Sequence changes in a minibinder designed against ferritin

The target was ferritin from Schleiferiaceae.

Target sequence: MIVESLEKLFNQQITVENAASTDYLKLAVWCASNGFDGASKFFFKQSDEERGHMLKLVHYLLEREGKVVIEPSKNQEQKIEGIFDVLQAFYHNELNVTKSVNALVSAATAAGDYGALQFLQWYVQEQHEEETQARSLIEKANLIGREGPYKYLIDQMLADAAAE

Starting binder sequence: QFSPAERRRIDLLREALRAWQGSDRVDRRYRRALRRSRRRNRENGTSDADARRDERRLRRRYLRKSRRYRRKMLRLLARANALPDQ

Here is the predicted structure of the unmutated complex.
Amino acid sequence: MIVESLEKLFNQQITVENAASTDYLKLAVWCASNGFDGASKFFFKQSDEERGHMLKLVHYLLEREGKVVIEPSKNQEQKIEGIFDVLQAFYHNELNVTKSVNALVSAATAAGDYGALQFLQWYVQEQHEEETQARSLIEKANLIGREGPYKYLIDQMLADAAAE
Amino acid sequence: QFSPAERRRIDLLREALRAWQGSDRVDRRYRRALRRSRRRNRENGTSDADARRDERRLRRRYLRKSRRYRRKMLRLLARANALPDQ
């Protein structure tokens, strides 16, 4: 049975992952509306993956006989004027999710909840991969630059990433 | 919409980006292989010296693959930069 303080933080993480799913859906919609079909596919896929991350937490908390609280996501508005803003928003969002995961890991450690620590290792590794991907996409976009057919090249890069 | 020269430059840049993505994929596979190696060596009671030898062997193999992708990327970028703007 999971302690109340840890249960609360698991529910906060559920809200964080749901918010990330919504944020990536917003990026997907912006991309589609602005002619970035490849990027749109990437962020639709990313949105679905974050919903999966949320559901994985929900199932775990139920297995631990914890109470699940489903709250509306509270998302800060992101100013998106171009594809580079989209990539920065992706990276910023992943950094914030990592901070939240690390706080949950710290709480599980303080509670001596080894089952929760083992469960959370999936999220620790997942965030490493997400941060690495987000940072790498920015680095590649910077190599492409903001001149010439950069919109086409960045969009194709994201289409290729979506297909992996 | 793109001139033949611009089309060639775009194609080269796309291939360079795919090579870079290949390098990233190799690095991800390396991280996974390293985790598996460490788990097996812990379970088998492998000495620290033998475990470090295993890890060096893995690193050399994956670094060779990653370097191959990065060299391809750099060659493609150099070719794209050498094309005329017309």

All structures and all changes in binding described here were computed, not measured.

(1) The first variant carried Arg35Phe in helix 1 of the binder. Arg35 had no assignable contacts, because the starting design had no reliable placement on the target. The change made the binder's predicted hold far tighter, and this variant became the best design so far. Phe35 packed against target Gln121 and Gln125. A flat, rigid ring can lie against glutamine side chains, and it probably provided an anchor that the flexible, charged arginine had not.

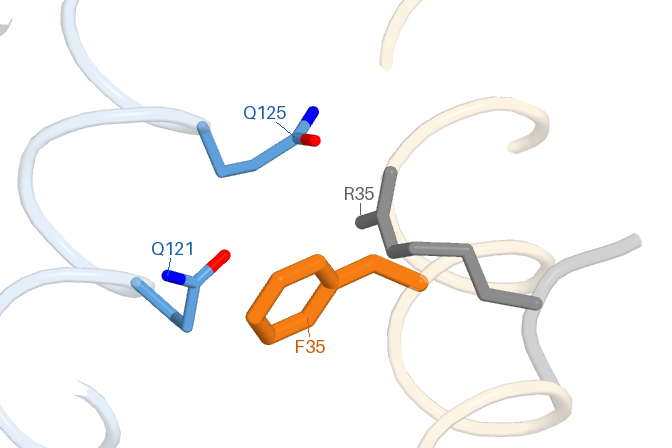
Binder Arg35Phe beside target Gln121 and Gln125, with the old side chain in gray, the new one in orange and target residues in blue. The close-ups each come from a single predicted structure, whose polar contacts are dashed; the text counts only contacts that most of the models share.

(2) Arg25Tyr replaced a helix 1 arginine that formed a salt bridge with target Glu164. Predicted affinity following this change turned out far lower, and it was not kept. The variant had no well-defined binding position. Tyrosine cannot pair with a carboxylate by charge, so the loss of the salt bridge was a likely cause.

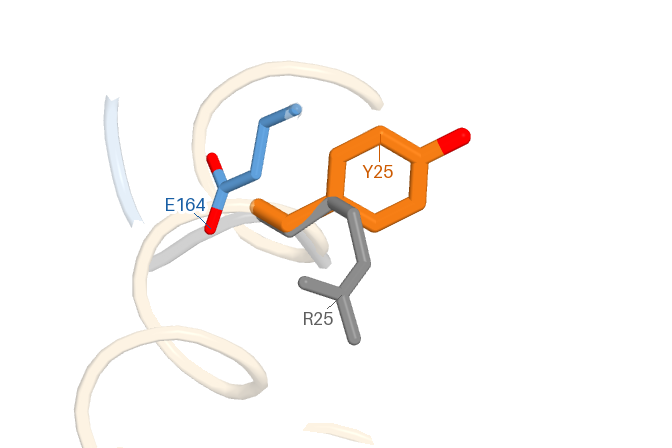
Arg25Tyr near target Glu164, with the variant overlaid on the earlier design's pose.

(3) Leu17Glu and Phe35Pro in helix 1 were combined with Leu77Val in helix 2. Leu17 had packed against target Lys140 and Ile144, Phe35 against Gln121 and Gln125, and Leu77 against Leu143. With these changes, binding was expected to be far poorer, and the set was dropped. The binder could no longer be placed with confidence. Glutamate put a charge at a largely nonpolar contact, and proline both removed the ring and could have distorted the helix, but the individual effects could not be separated.

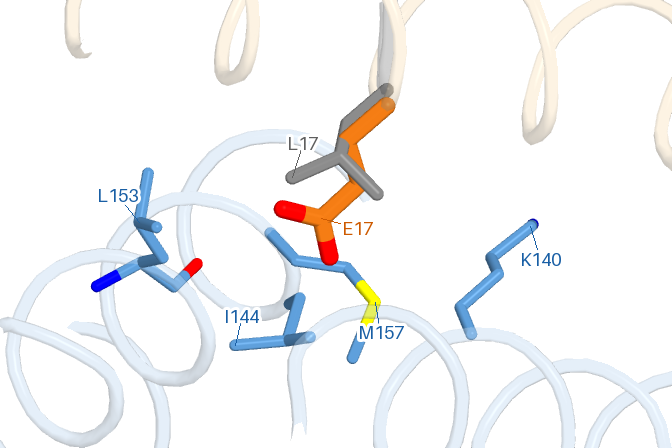
Leu17Glu near target Lys140, Ile144, Leu153 and Met157, with the variant overlaid on the earlier design's pose.

(4) Ile10Met altered a helix 1 residue that lay against target Pro149 and Tyr152. After the change, the computed affinity was about the same, and Ile10 was retained. Met10 still touched Pro149 but exchanged Tyr152 for Leu153. Elsewhere, binder Arg28 gained a salt bridge with target Glu164, and binder Arg14 lost a hydrogen bond to target Gln156. This patch appeared to accept either nonpolar side chain.

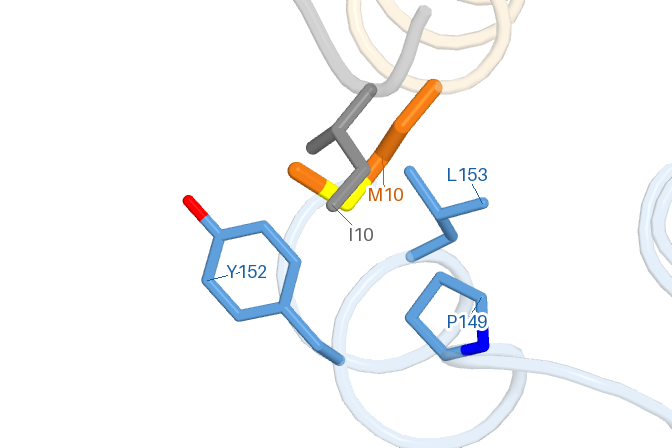
Ile10Met beside target Pro149, Tyr152 and Leu153.

(5) Leu17Gln, Arg25Gly and Arg32His were made together in helix 1. Leu17 had rested on target Lys140 and Ile144, while Arg25 and Arg32 had formed salt bridges with target Glu164 and Glu126, respectively. The combination was predicted to be strongly unfavorable for binding and was discarded. No dependable pose remained. One nonpolar contact and two charge pairs had been disturbed at once, and any of these could have contributed.

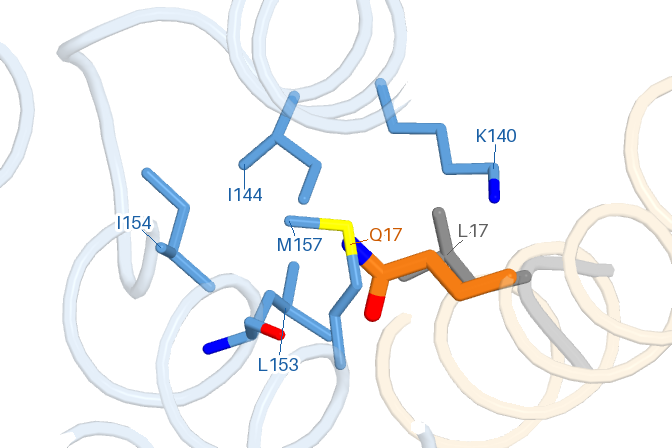
Leu17Gln near target Lys140, Ile144, Leu153, Ile154 and Met157, with the variant overlaid on the earlier design's pose.

(6) Phe35Ala cut back the side chain that packed on target Gln121 and Gln125. Introduced into the binder, it gave a predicted affinity that was severely compromised, and Phe35 stayed. The binder's position on the target became uncertain. Alanine suits a helix well, so the result pointed to lost packing more than to a damaged backbone.

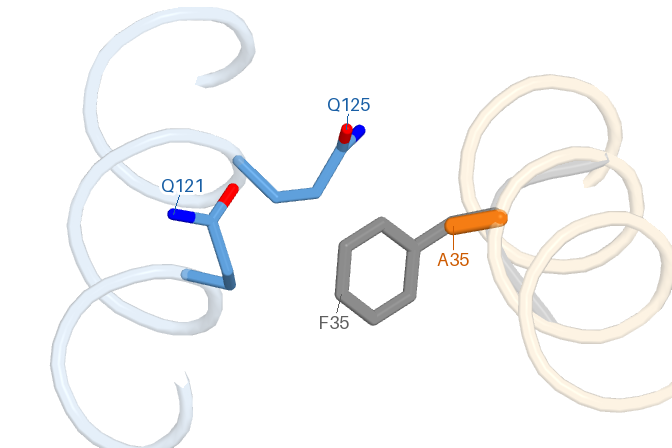
Phe35Ala near target Gln121 and Gln125, with the variant overlaid on the earlier design's pose.

(7) Phe35Leu placed a branched aliphatic side chain at the same contact with target Gln121 and Gln125. The modelled hold on the target was far looser, and the change was rejected. Again there was no reliable pose. Since arginine, alanine and leucine had all fared poorly here, the site appeared to need the size or flat face of the ring, with nonpolar character alone being insufficient.

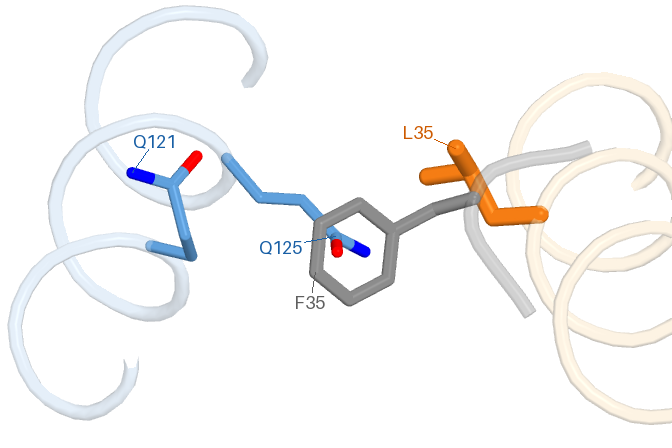
Phe35Leu beside target Gln121 and Gln125.

(8) Arg18Lys exchanged one basic residue for another at a helix 1 salt bridge with target Asp160. Predicted affinity turned out essentially unchanged, and Arg18 was kept. Lys18 only grazed Asp160, while binder Arg28 picked up a salt bridge with target Glu164. Either the original charge pair contributed little or the new one made up for it.

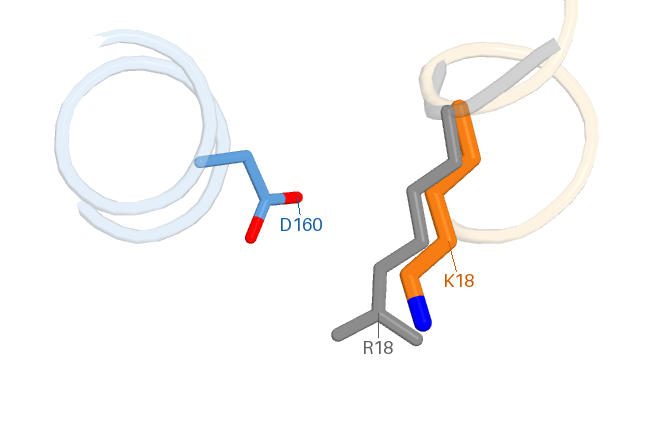
Arg18Lys beside target Asp160.

(9) Arg28Leu and Arg32Asn were paired in helix 1. Arg28 had made only marginal contact with target Glu129, and Arg32 had formed a salt bridge with target Glu126. With both changes made, binding was expected to be much poorer, and neither was carried forward. The variant lacked a settled placement. Removing two positive charges opposite an acidic stretch of the target was a plausible cause, although neither change was tested alone.

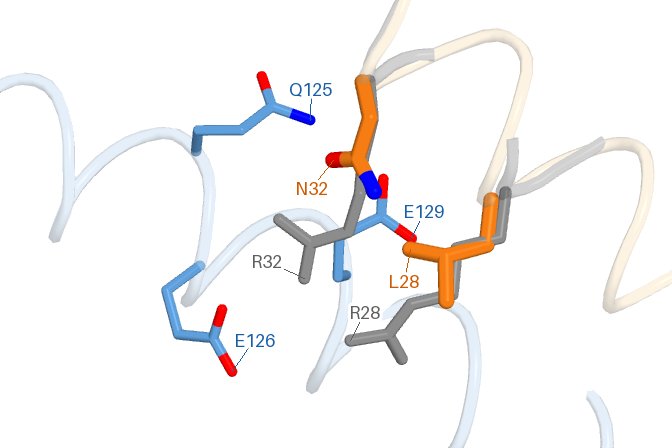
Arg28Leu and Arg32Asn near target Gln125, Glu126 and Glu129, with the variant overlaid on the earlier design's pose.

(10) Arg36Glu in helix 1 and Met73Lys in helix 2 altered two residues with no persistent target contact. After these changes, the predicted affinity was higher, and the variant became the best design so far. Neither new residue made a lasting contact either, so the interface did not explain the gain. An effect on the binder's own helices was possible, but could not be assigned to either change.

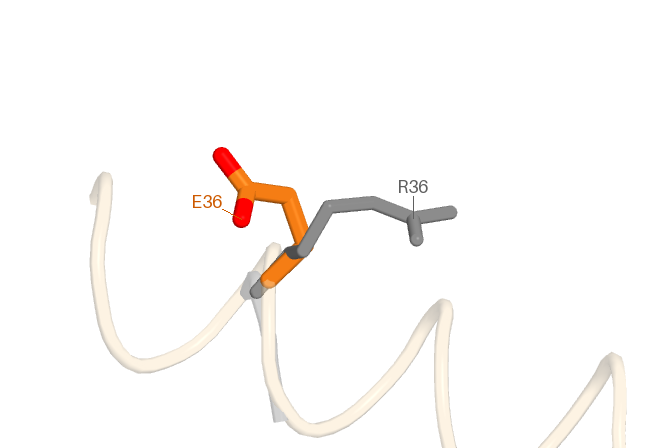
Arg36Glu, with no target residue close enough to be drawn.

(11) Arg9Leu and Arg14His were introduced in helix 1, where Arg9 had brushed target Tyr150 and Arg14 had packed against target Gln156. The predicted effect on binding was neutral, and the pair was not adopted. Leu9 had no stable contact, whereas His14 kept the packing on Gln156 and added a hydrogen bond to target Asp160. Neither arginine seemed essential, and the extra hydrogen bond brought no evident net benefit.

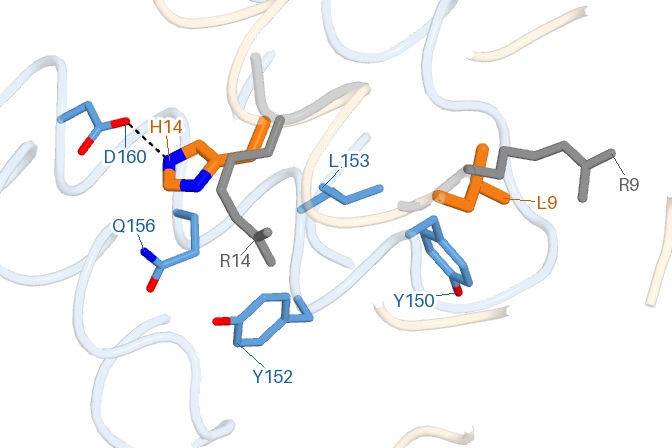
Arg14His and Arg9Leu with target Tyr150, Tyr152, Leu153, Gln156 and Asp160.

(12) Arg14Ile and Arg18Glu replaced the helix 1 residues that packed on target Gln156 and paired with target Asp160, respectively. Together they gave a reduced computed affinity and were not kept. Ile14 packed on target Leu153 instead, Glu18 made no regular contact, and binder Arg25 lost its salt bridge with target Glu164. A negative charge near Asp160 and Glu164 may have been repelled, though a contribution from Ile14 could not be excluded.

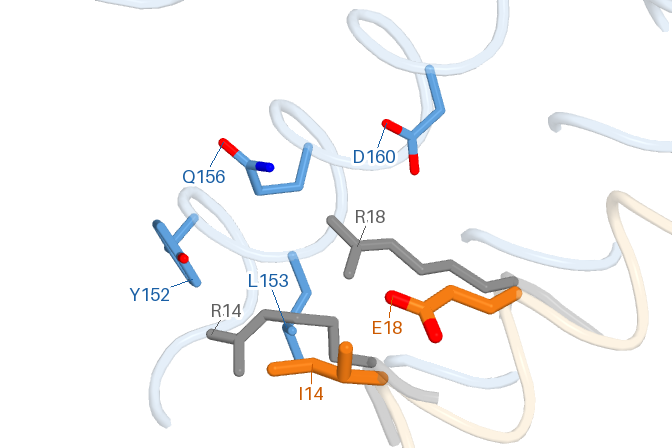
Arg14Ile and Arg18Glu with target Tyr152, Leu153, Gln156 and Asp160.

(13) Arg28Lys in helix 1 was combined with Leu58Ile and Leu77Val in helix 2. Arg28 had by now packed against target Glu129 and Leu77 against target Leu143, while Leu58 had no consistent contact. The predicted hold on the target was tighter, and this variant became the best design so far. Lys28 stayed positive but made only slight contact with Glu129, Ile58 remained off the interface, and Val77 still packed on Leu143. Binder Leu13 moved from target Leu153 to Leu143, and binder Arg18 lost its salt bridge with target Asp160. Repacking around Leu143 may have helped, but no single change could be credited. Valine was evidently tolerated at position 77, which suggested that the loss in variant 3 came from its other changes.

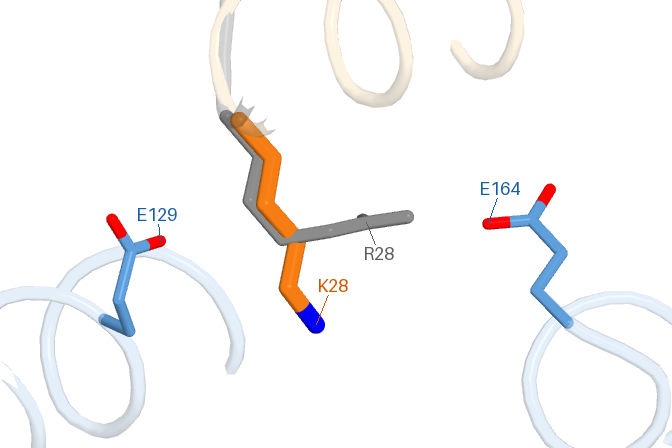
Arg28Lys with target Glu129 and Glu164.

(14) Gln21Tyr and Arg31Tyr put two aromatic residues in helix 1. Gln21 had hydrogen-bonded to the backbone of target Met157, and Arg31 had formed a salt bridge with target Glu129. Predicted affinity following these changes turned out far lower, and both were dropped. Tyr21 packed on target Ala161 and Glu164 and hydrogen-bonded to the latter, while Tyr31 scarcely reached target His128. Binder Arg32 took over the pairing with Glu129, and binder Arg25 lost its salt bridge with Glu164. The new contacts apparently did not compensate for the disrupted charge pairs, although the roles of the two tyrosines were not resolved.

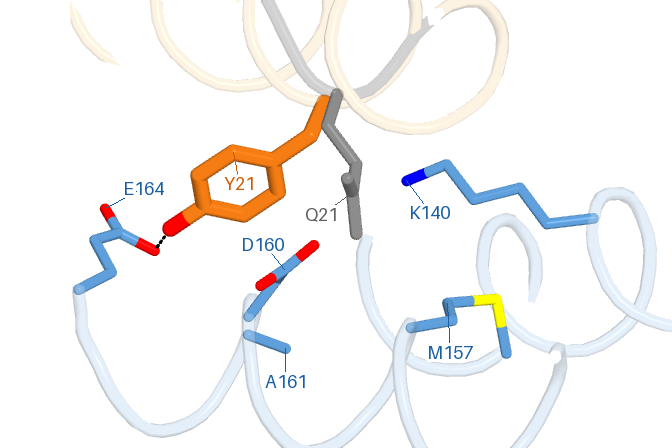
Gln21Tyr with target Lys140, Met157, Asp160, Ala161 and Glu164.

(15) Leu12Ala shortened a helix 1 residue that had no sustained contact with the target. With this change, binding was expected to be better, and the variant became the best design so far. Ala12 also stayed off the target, but binder Leu13 gained packing on target Ile144 and binder Phe35 on target Trp122. The benefit was therefore probably indirect, perhaps because the small, helix-favoring residue let helix 1 settle more closely.

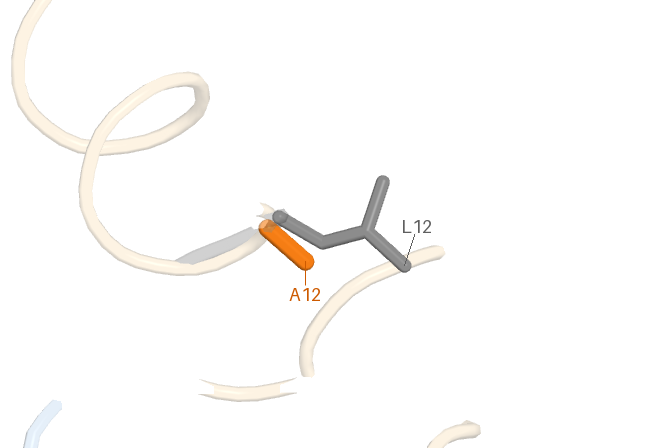
Leu12Ala, with no target residue close enough to be drawn.

(16) Gln21Asn in helix 1 was paired with Ser47Pro in the binder's connecting loop. Gln21 had at this stage packed against and hydrogen-bonded to target Glu164, and Ser47 had no steady partner on the target. After the changes, the modelled affinity was about the same, and they were not adopted. Asn21 hydrogen-bonded to target Lys140 instead, and Pro47 stayed clear of the interface. The shorter amide appeared to trade one polar partner for another at little cost.

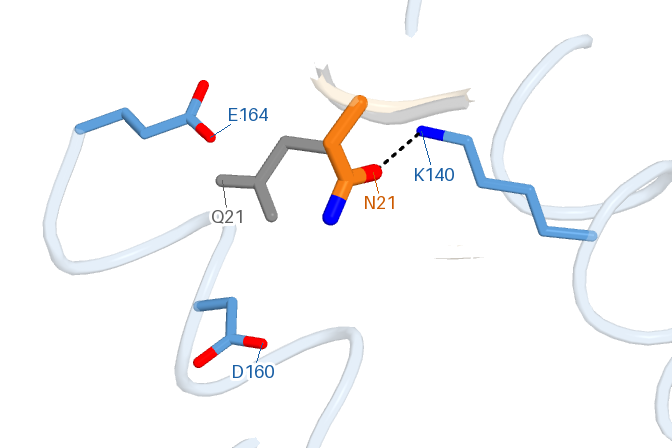
Gln21Asn with target Lys140, Asp160 and Glu164.

(17) Leu17Phe enlarged the helix 1 residue that packed on target Lys140 and Ile144. Its predicted effect on binding was strongly unfavorable, and Leu17 was retained. Phe17 kept both contacts and added target Leu143. Binder Phe2, Glu6 and Ile10 gained packing on target Tyr152, Pro149 and Leu153, respectively. However, binder Trp20 lost its contact with Leu143, and binder Arg31 lost its salt bridge with target Glu129. The ring probably crowded Trp20 and shifted the helix, so the added contacts did not amount to a better fit.

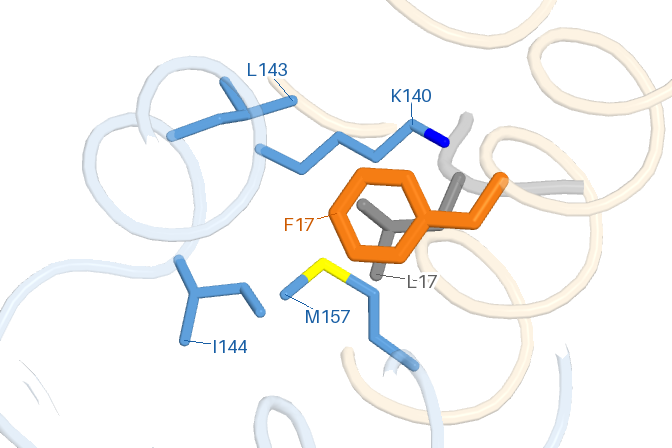
Leu17Phe with target Lys140, Leu143, Ile144 and Met157.

The best design overall was variant 15, which carried Leu12Ala, Arg28Lys, Arg35Phe, Arg36Glu, Leu58Ile, Met73Lys and Leu77Val. It had a confidently modelled interface and was predicted to bind far better than the starting design.

Final binder sequence: QFSPAERRRIDALREALRAWQGSDRVDKRYRRALFESRRRNRENGTSDADARRDERRIRRRYLRKSRRYRRKKLRLVARANALPDQ

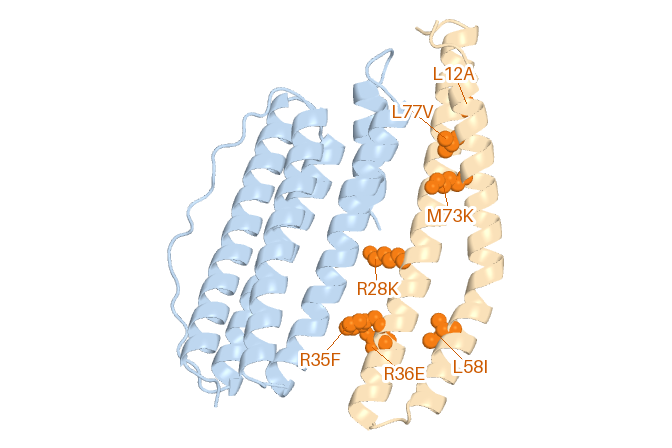
The final complex, with the target in pale blue, the binder in pale orange and the side chains that differ from the start as orange spheres.

The predictions favored a binder that laid helix 1 along the target, with an aromatic ring at position 35 against target Gln121, Trp122 and Gln125. They also favored nonpolar packing around target Leu143 and Ile144, supplied by binder Leu13, Leu17, Trp20 and Val77, with leucine preferred at position 17. Binder Phe2 and Ile10 covered target Pro149, and methionine served about equally at position 10.

Opposite the target's acidic residues, the predictions favored positive charge, notably binder Arg25 against Glu164 and, on less direct evidence, Arg31 against Glu129. Either amide residue appeared acceptable at position 21. Binder Asp24 bonded to target Ser136 and Lys140, and binder Asp85 lay near the like charge of target Glu147, but neither was varied.

The single changes to avoid, by these predictions, were alanine, leucine or arginine at position 35, tyrosine at 25 and phenylalanine at 17. Polar residues at 17, an acid at 18 and loss of positive charge at 28, 31 or 32 were also suspect, though they were tested only in combinations.